The starting design was a 126-residue nanobody (VHH) sitting against a short stretch of its target, an intracellular proteinase inhibitor BsuPI domain-containing protein from Halobacteria.

Target: MALEGRLDATVSSDAAGSDTVALAFTVRNEGSETETLRFSDACKAEFVVQEEGREVWRYTDGRMFAQMLSAEELDPDEETTYEAAWEEPQSGEFTVVAELQARETTCEARTELTV

Starting nanobody: QVQLVESGGGLVQPGGSLRLSCAASGFTFSDYGMNWVRQPPGKGLEWVSGISADSNDTTYADSVEGRFTIIRDNDKKMVYLQMTSLKTEDTAVYYCAKDSEPSEEPGGEVDLNTSEGQGTQVTVSS

This is the structural model for those sequences.
């Protein structure tokens, strides 16, 4: 695979004590040729939070995305970032997994998170 | 408060036509893309079609492309779904919904909280 993924997860709290986890999934083309990322709908990346292997949150649960065919080109060394937020997270230690939703191309990243 | 009121449903035979209407209020209509969503009997919601805020871009689910046309009128704050060549699998309650965020582009996350109205029933049966 020419694509390399990185996932950043950052916990923030508001004054009322409500937490939000900001997720940023960055995909970089580490190959020597332009990669075309083709998408079937507006959800370009999936995010899943797991606790000891059990899924506790999924970005697409309860969401609906318009079906829109699109393509993004990623030249060598270029990168693109997909963002999501896990609102009102439970406390604990988690693994977060992000996965590119391109039709013919895969890219995944993982990070550990304490809330 | 956002309100979307659907109308125009009815009973039609396979191959028939209907035009659904959606009257919008409670938000800056011309800033948002709009969508049609449907709920077939005993099933969850499925996205049907979307149109950009400026009407220049439209998108359709594969199952309806070529048969349905989405139209909007920003002056009247109306969205329409012109349905032709109707099939029994098109039987559903139809709702309109705005995009979650303002945008000039079609395609995005649908604000499903705005699809909590009555909807309009379309029944396609011999």
């Amino acid at each position: 695979m020419a694509l390399e993924g990185r996932l950043d997860a950052t916990v923030s709290s508001d004054a009322a004590g409500s937490d939000t986890v900001a997720l940023a999934f960055t995909v970089r083309n580490e190959g020597s040729e332009t990669e075309t990322l083709r998408f079937s709908d507006a959800c370009k990346a999936e995010f899943v939070v797991q606790e000891e292997g059990r899924e506790v949150w999924r970005y697409t649960d309860g969401r609906m995305f318009a079906q829109m065919l699109s393509a993004e080109e990623l030249d060598p060394d270029e990168e693109t970032t997909y963002e999501a937020a896990w609102e009102e997270p439970q406390s604990g230690e988690f693994t977060v997994v992000a996965e590119l939703q391109a039709r013919e191309t895969t890219c995944e990243a993982r990070t550990e998170l304490t809330v | 408060q956002v309100q979307l009121v659907e109308s125009g449903g009815g009973l039609v035979q396979p191959g028939g036509s209907l035009r659904l209407s959606c009257a919008a209020s409670g938000f800056t209509f011309s800033d948002y893309g709009m969508n049609w969503v449907r709920q077939p009997p005993g099933k969850g919601l499925e996205w049907v079609s979307g149109i950009s805020a400026d009407s220049n871009d439209t998108t359709y689910a594969d199952s309806v492309e070529g048969r349905f046309t989405i139209i909007r009128d920003n002056d009247k704050k109306m969205v329409y779904l012109q349905m032709t060549s109707l099939k029994t699998e098109d039987t559903a309650v139809y709702y309109c919904a705005k995009d979650s965020e303002p945008s000039e582009e079609p395609g995005g996350e649908v604000d499903l909280n705005t699809s909590e109205g009555q909807g309009t029933q379309v029944t396609v049966s011999s």

Numbering is sequential along each chain, with no antibody scheme. All structures and binding outcomes here were computed, and none was confirmed by measurement.

The binder's CDR3 loop made backbone hydrogen bonds from G108 to target A66 and from V110 to target M64. Binder V37, W47, V110 and L112 surrounded that methionine, with W47 also reaching target A66 and Q67. Binder T59 rested on target M68, while binder E109 lay against target F65 and formed a salt bridge with R63.

## Candidate 1: G108A

Predicted affinity after G108A stood below that of the starting design, which remained the incumbent. Glycine had hydrogen-bonded to target A66, but the alanine variant could not be placed reliably. Perhaps even a methyl group crowded the site, or the loop needed backbone angles that favor glycine.

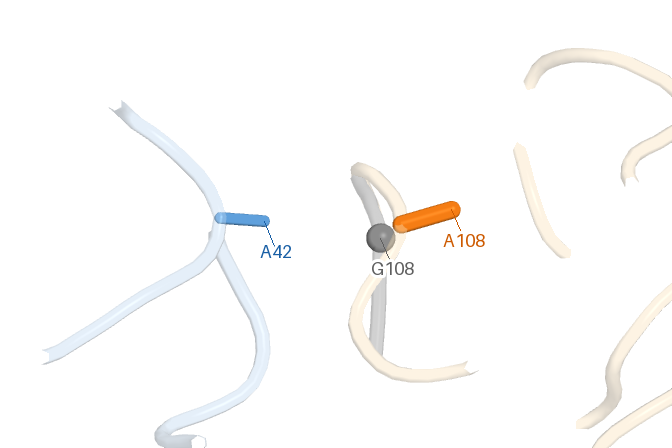
G108A near target A42, with the old side chain gray, the new one orange and the target blue. Here and below, any dashes link polar atoms that lie close in one sampled model; the text goes by what most predictions agree on, which may be fewer bonds.

## Candidate 2: G107L/G108M/E109V

Placed in the incumbent, G107L/G108M/E109V shifted predicted binding unfavorably. No dependable complex emerged to show what became of the bonds to target A66 and R63. Losing G108 again was a plausible cause, though the three changes could not be separated.

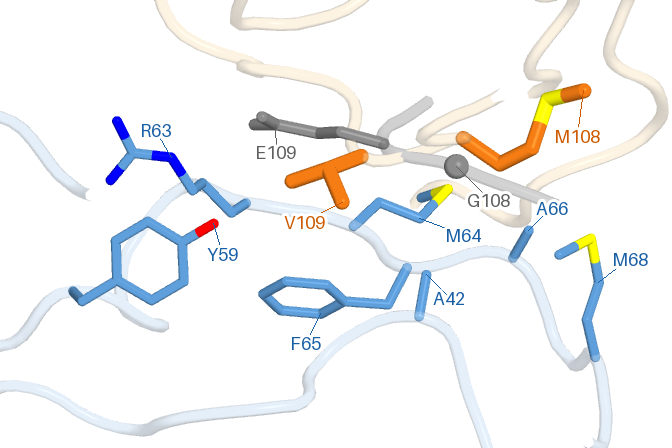
E109V and G108M with target residues including R63, F65 and A66.

## Candidate 3: G107Q/V110I

With G107Q/V110I, the binder was expected to grip more loosely than the incumbent. Q107 only grazed the target, and I110 kept valine's contacts with target M64. Binder E109 gained a hydrogen bond to target Y59, and binder L112 a backbone one to target G62, so the contacts did not explain the decline.

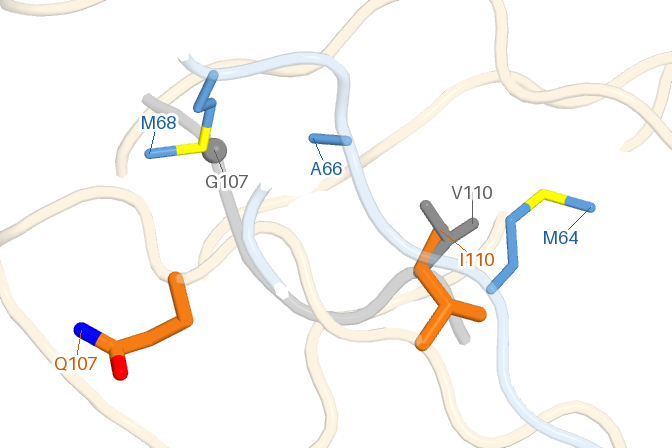
V110I and G107Q beside target M64, A66 and M68.

## Candidate 4: G107Q/E109I/V110I

G107Q/E109I/V110I appeared to improve predicted binding and became the incumbent. I109 gave up the salt bridge to target R63 but stayed against F65. Binder L45 now reached target M64, and binder L112 again bonded to target G62.

Only E109I distinguished this from candidate 3, so it made the difference in this background. A branched hydrocarbon probably suited the phenylalanine ring better than a carboxylate, which is costly to shield from water.

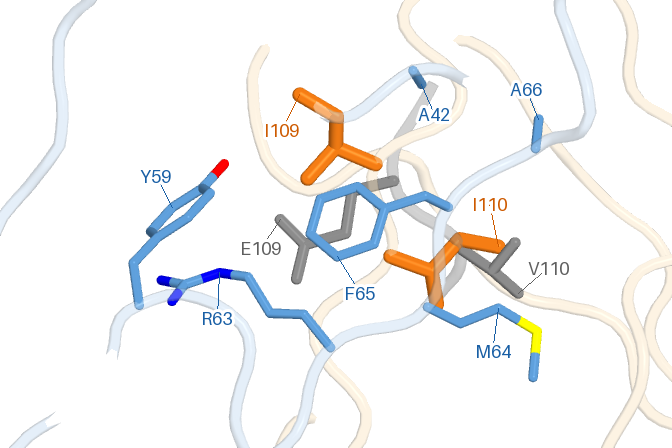
E109I and V110I with target residues including R63, M64 and F65.

## Candidate 5: P106F

Computed affinity after P106F stood above the incumbent's, and the change was kept. Proline had touched target M68, whereas phenylalanine covered both A66 and M68. The broader nonpolar contact may have helped, even though binder T59 lost touch with target M68.

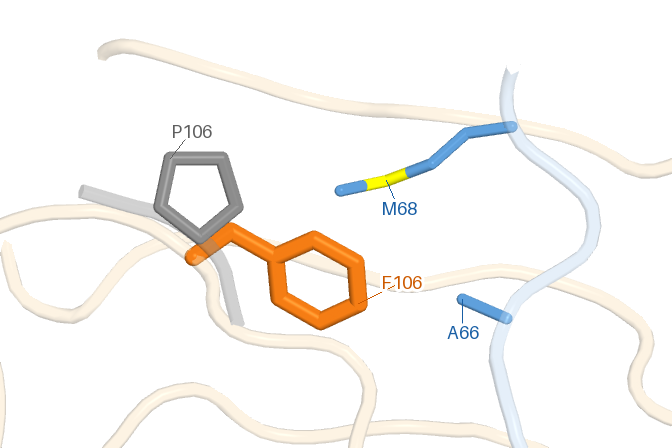
P106F beside target A66 and M68.

## Candidate 6: F106M/I109V/N113R

Introducing F106M/I109V/N113R left modelled binding about where it was, and the incumbent stayed. M106 touched target M68 but not A66, V109 retained target F65, and binder T59 returned to M68. R113 brought a positive charge near target R63. These effects were presumably small or offsetting.

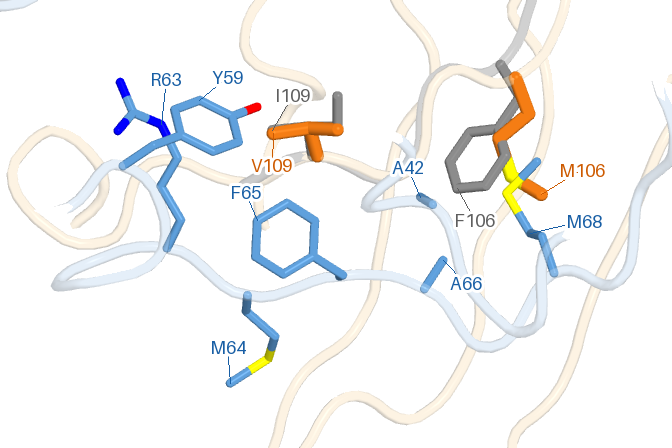
I109V and F106M with target residues including F65, A66 and M68.

## Candidate 7: I110F

Once I110F was made, the predicted grip was far looser than the incumbent's. F110 retained the backbone bond and packing with target M64, and binder D111 gained a salt bridge to target R63, so the contacts offered no explanation. A rigid ring may have fitted poorly among the side chains enclosing the methionine.

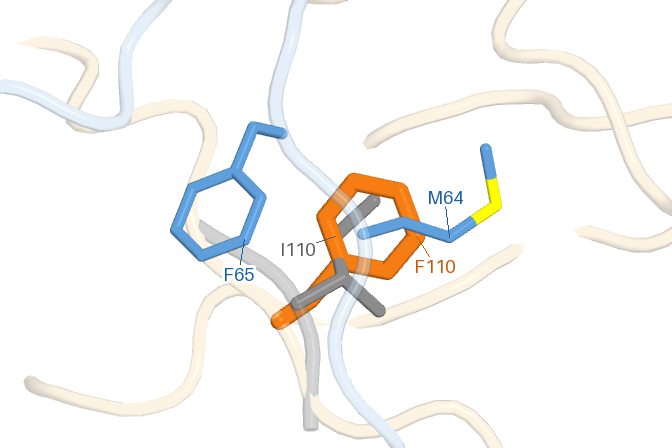
I110F beside target M64 and F65.

## Candidate 8: I109Y/I110E/L112S

I109Y/I110E/L112S appeared to impair computed binding severely. The original residues had covered target G62 through F65, and their replacements yielded no trustworthy placement. Putting a charge and a small polar group around target M64 was a likely problem, but tyrosine could also have contributed.

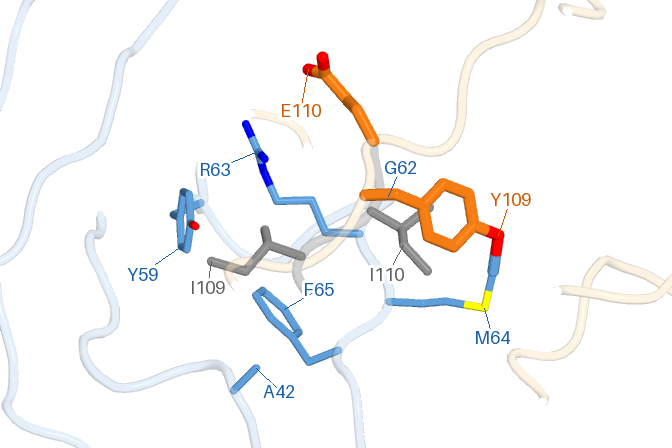
I109Y and I110E with target residues including G62, M64 and F65.

## Candidate 9: Q107Y/I109L

Predicted affinity after Q107Y/I109L fell far below the incumbent's. Q107 had only brushed target A42 and M68, while I109 had rested on target F65. The new binding geometry was uncertain, leaving open whether tyrosine's bulk, leucine's different branching or both were responsible.

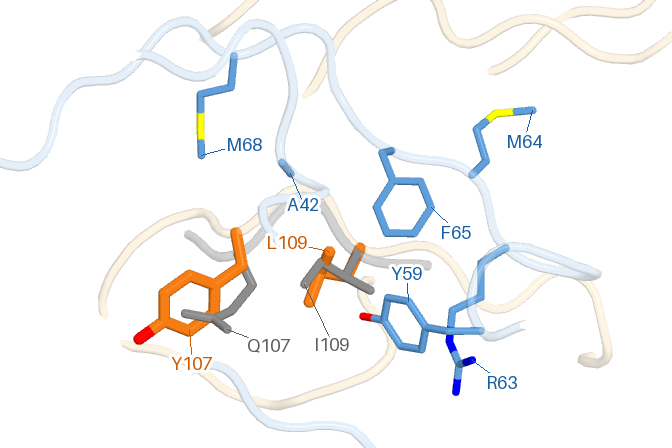
I109L and Q107Y with target residues including A42, F65 and M68.

## Candidate 10: N56S

N56S left the incumbent's predicted binding essentially unmoved and was not kept. Neither side chain at this CDR2 position made lasting contact with the target, which probably explained the indifference.

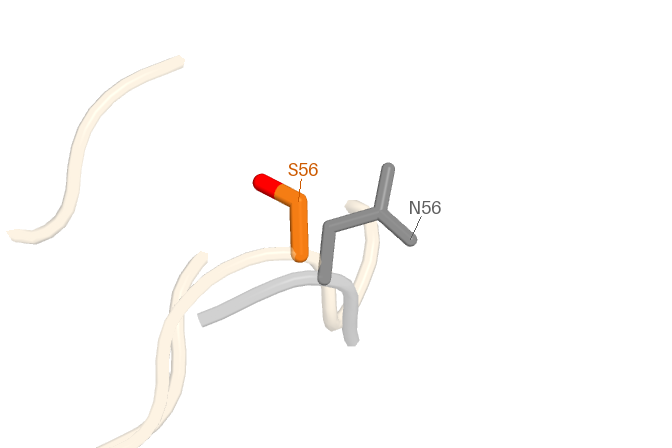
N56S, with no target residue close enough to draw.

## Candidate 11: I109V/N113R

With I109V/N113R, the binder was expected to hold about as tightly as the incumbent, which stayed. V109 still met target F65, and R113 sat near the like-charged target R63. Binder T59 regained target M68, while binder W47 lost target M64. Candidate 6 differed only by F106M and fared similarly, suggesting that methionine could serve at 106.

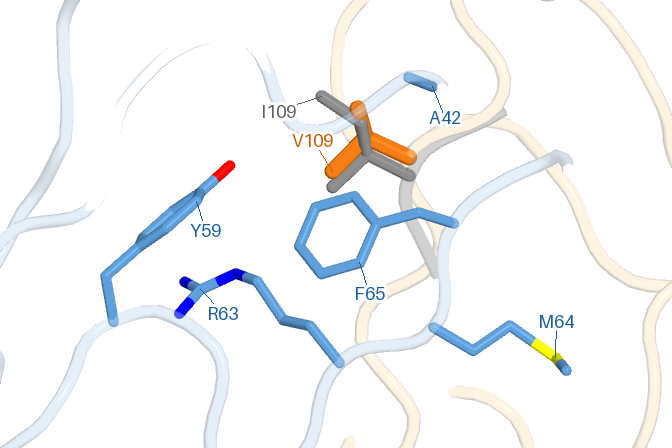
I109V with target residues including R63, M64 and F65.

## Candidate 12: G108N

G108N appeared to weaken predicted binding greatly. No reliable arrangement remained in which to check the backbone bond to target A66. Asparagine often tolerates glycine-like backbone angles, so its failure hinted that space mattered here.

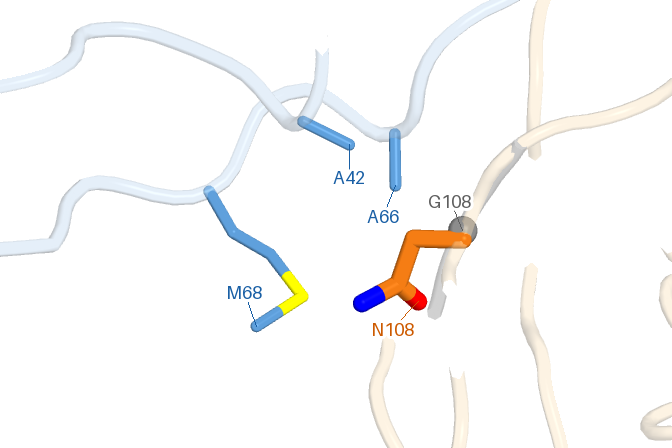
G108N beside target A42, A66 and M68.

## Candidate 13: G108L

Modelled affinity after G108L stood far below the incumbent's, and the complex was again uncertain. A hydrophobic side chain thus failed as a polar one had, consistent with glycine letting the backbone approach target A66 closely.

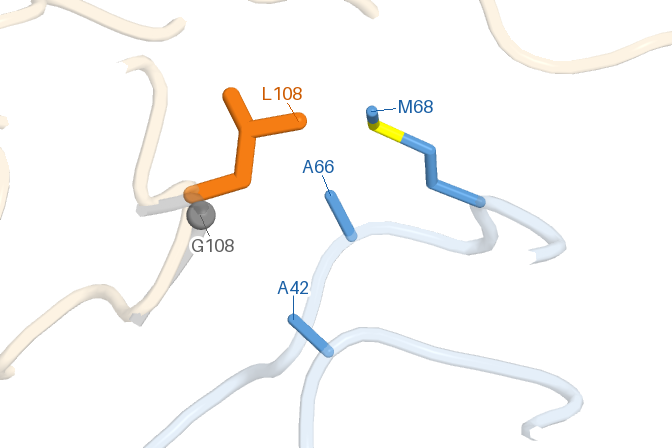
G108L beside target A42, A66 and M68.

## Candidate 14: N113E/T114D

Added to the incumbent, N113E/T114D shifted predicted binding favorably, and both changes were carried forward. Like their predecessors, E113 only skimmed target G62 and D114 made no persistent contact. Elsewhere, binder D111 gained a salt bridge to target R63, and binder L112 lost target M64. Extra negative charge may have favored the arginine or repositioned the loop, but neither change was tested alone.

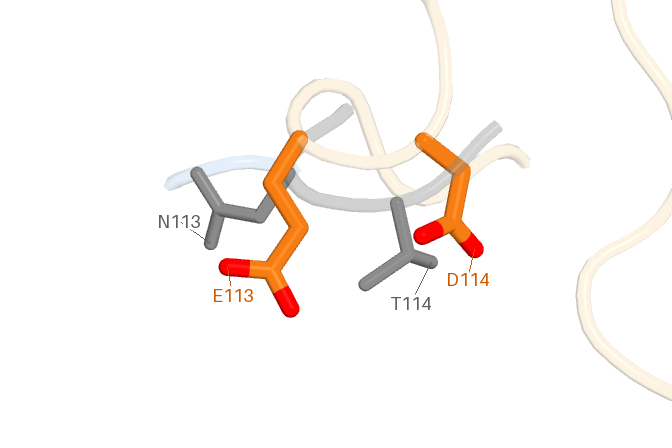
N113E and T114D, with no target residue close enough to draw.

## Candidate 15: G108V/I110M

Once G108V/I110M was made, the computed grip was far looser than the incumbent's. These positions had supplied backbone bonds to target A66 and M64, and the variant could not be positioned with confidence. Earlier results made G108V the likelier culprit, leaving methionine's effect at 110 unknown.

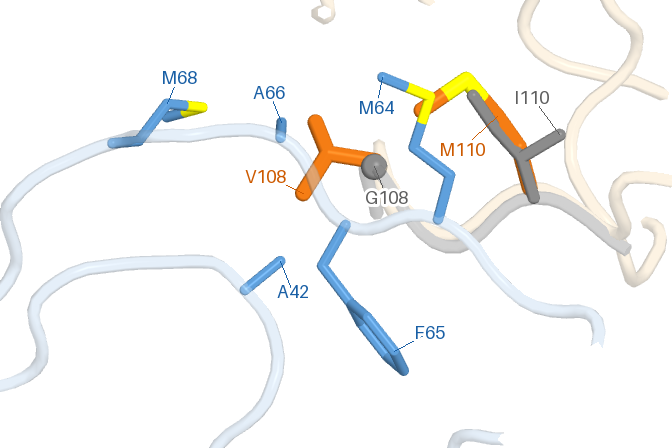
G108V and I110M with target residues including M64, F65 and A66.

## Candidate 16: E101K

E101K appeared to have no real effect on predicted binding and was not adopted. Neither residue engaged the target steadily, so the charge reversal was probably too remote to matter.

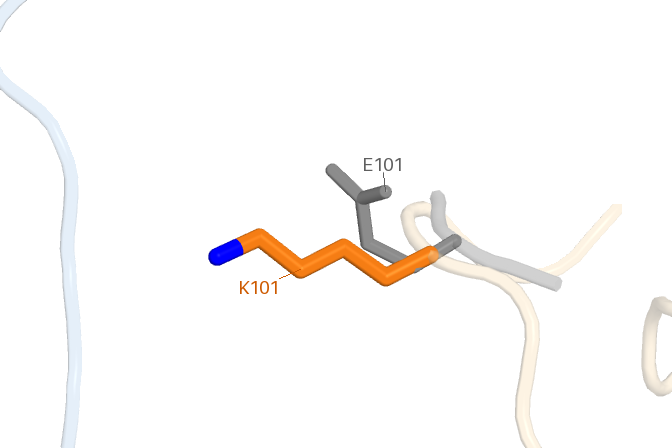
E101K, with no target residue close enough to draw.

## What the predictions favored

The best design was candidate 14, carrying P106F/G107Q/E109I/V110I/N113E/T114D. It had a confidently modelled interface and far better predicted binding than the start.

Final nanobody: QVQLVESGGGLVQPGGSLRLSCAASGFTFSDYGMNWVRQPPGKGLEWVSGISADSNDTTYADSVEGRFTIIRDNDKKMVYLQMTSLKTEDTAVYYCAKDSEPSEEFQGIIDLEDSEGQGTQVTVSS

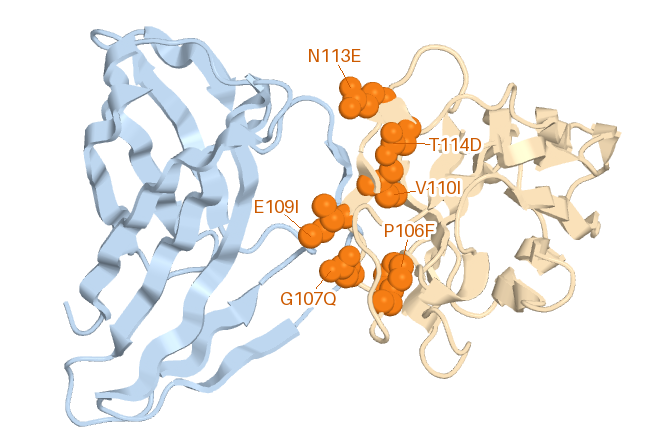
The whole final complex, with the target pale blue, the binder pale orange and side chains that differ from the start as orange spheres.

The predictions favored a binder that paired its backbone with the target's, through binder G108, I110 and L112 to target A66, M64 and G62 respectively. Nonpolar side chains completed the fit: binder V37, L45, W47 and I110 around target M64, isoleucine or valine at 109 against target F65, and phenylalanine or methionine at 106 over target M68. Acidic residues at binder 113 and 114 were favored as a pair, with binder D111 bridging to target R63.

The clearest thing to avoid was replacing binder G108, since every candidate that did so lost predicted affinity. Phenylalanine at 110 was also strongly disfavored, as were the combinations Q107Y/I109L and I109Y/I110E/L112S.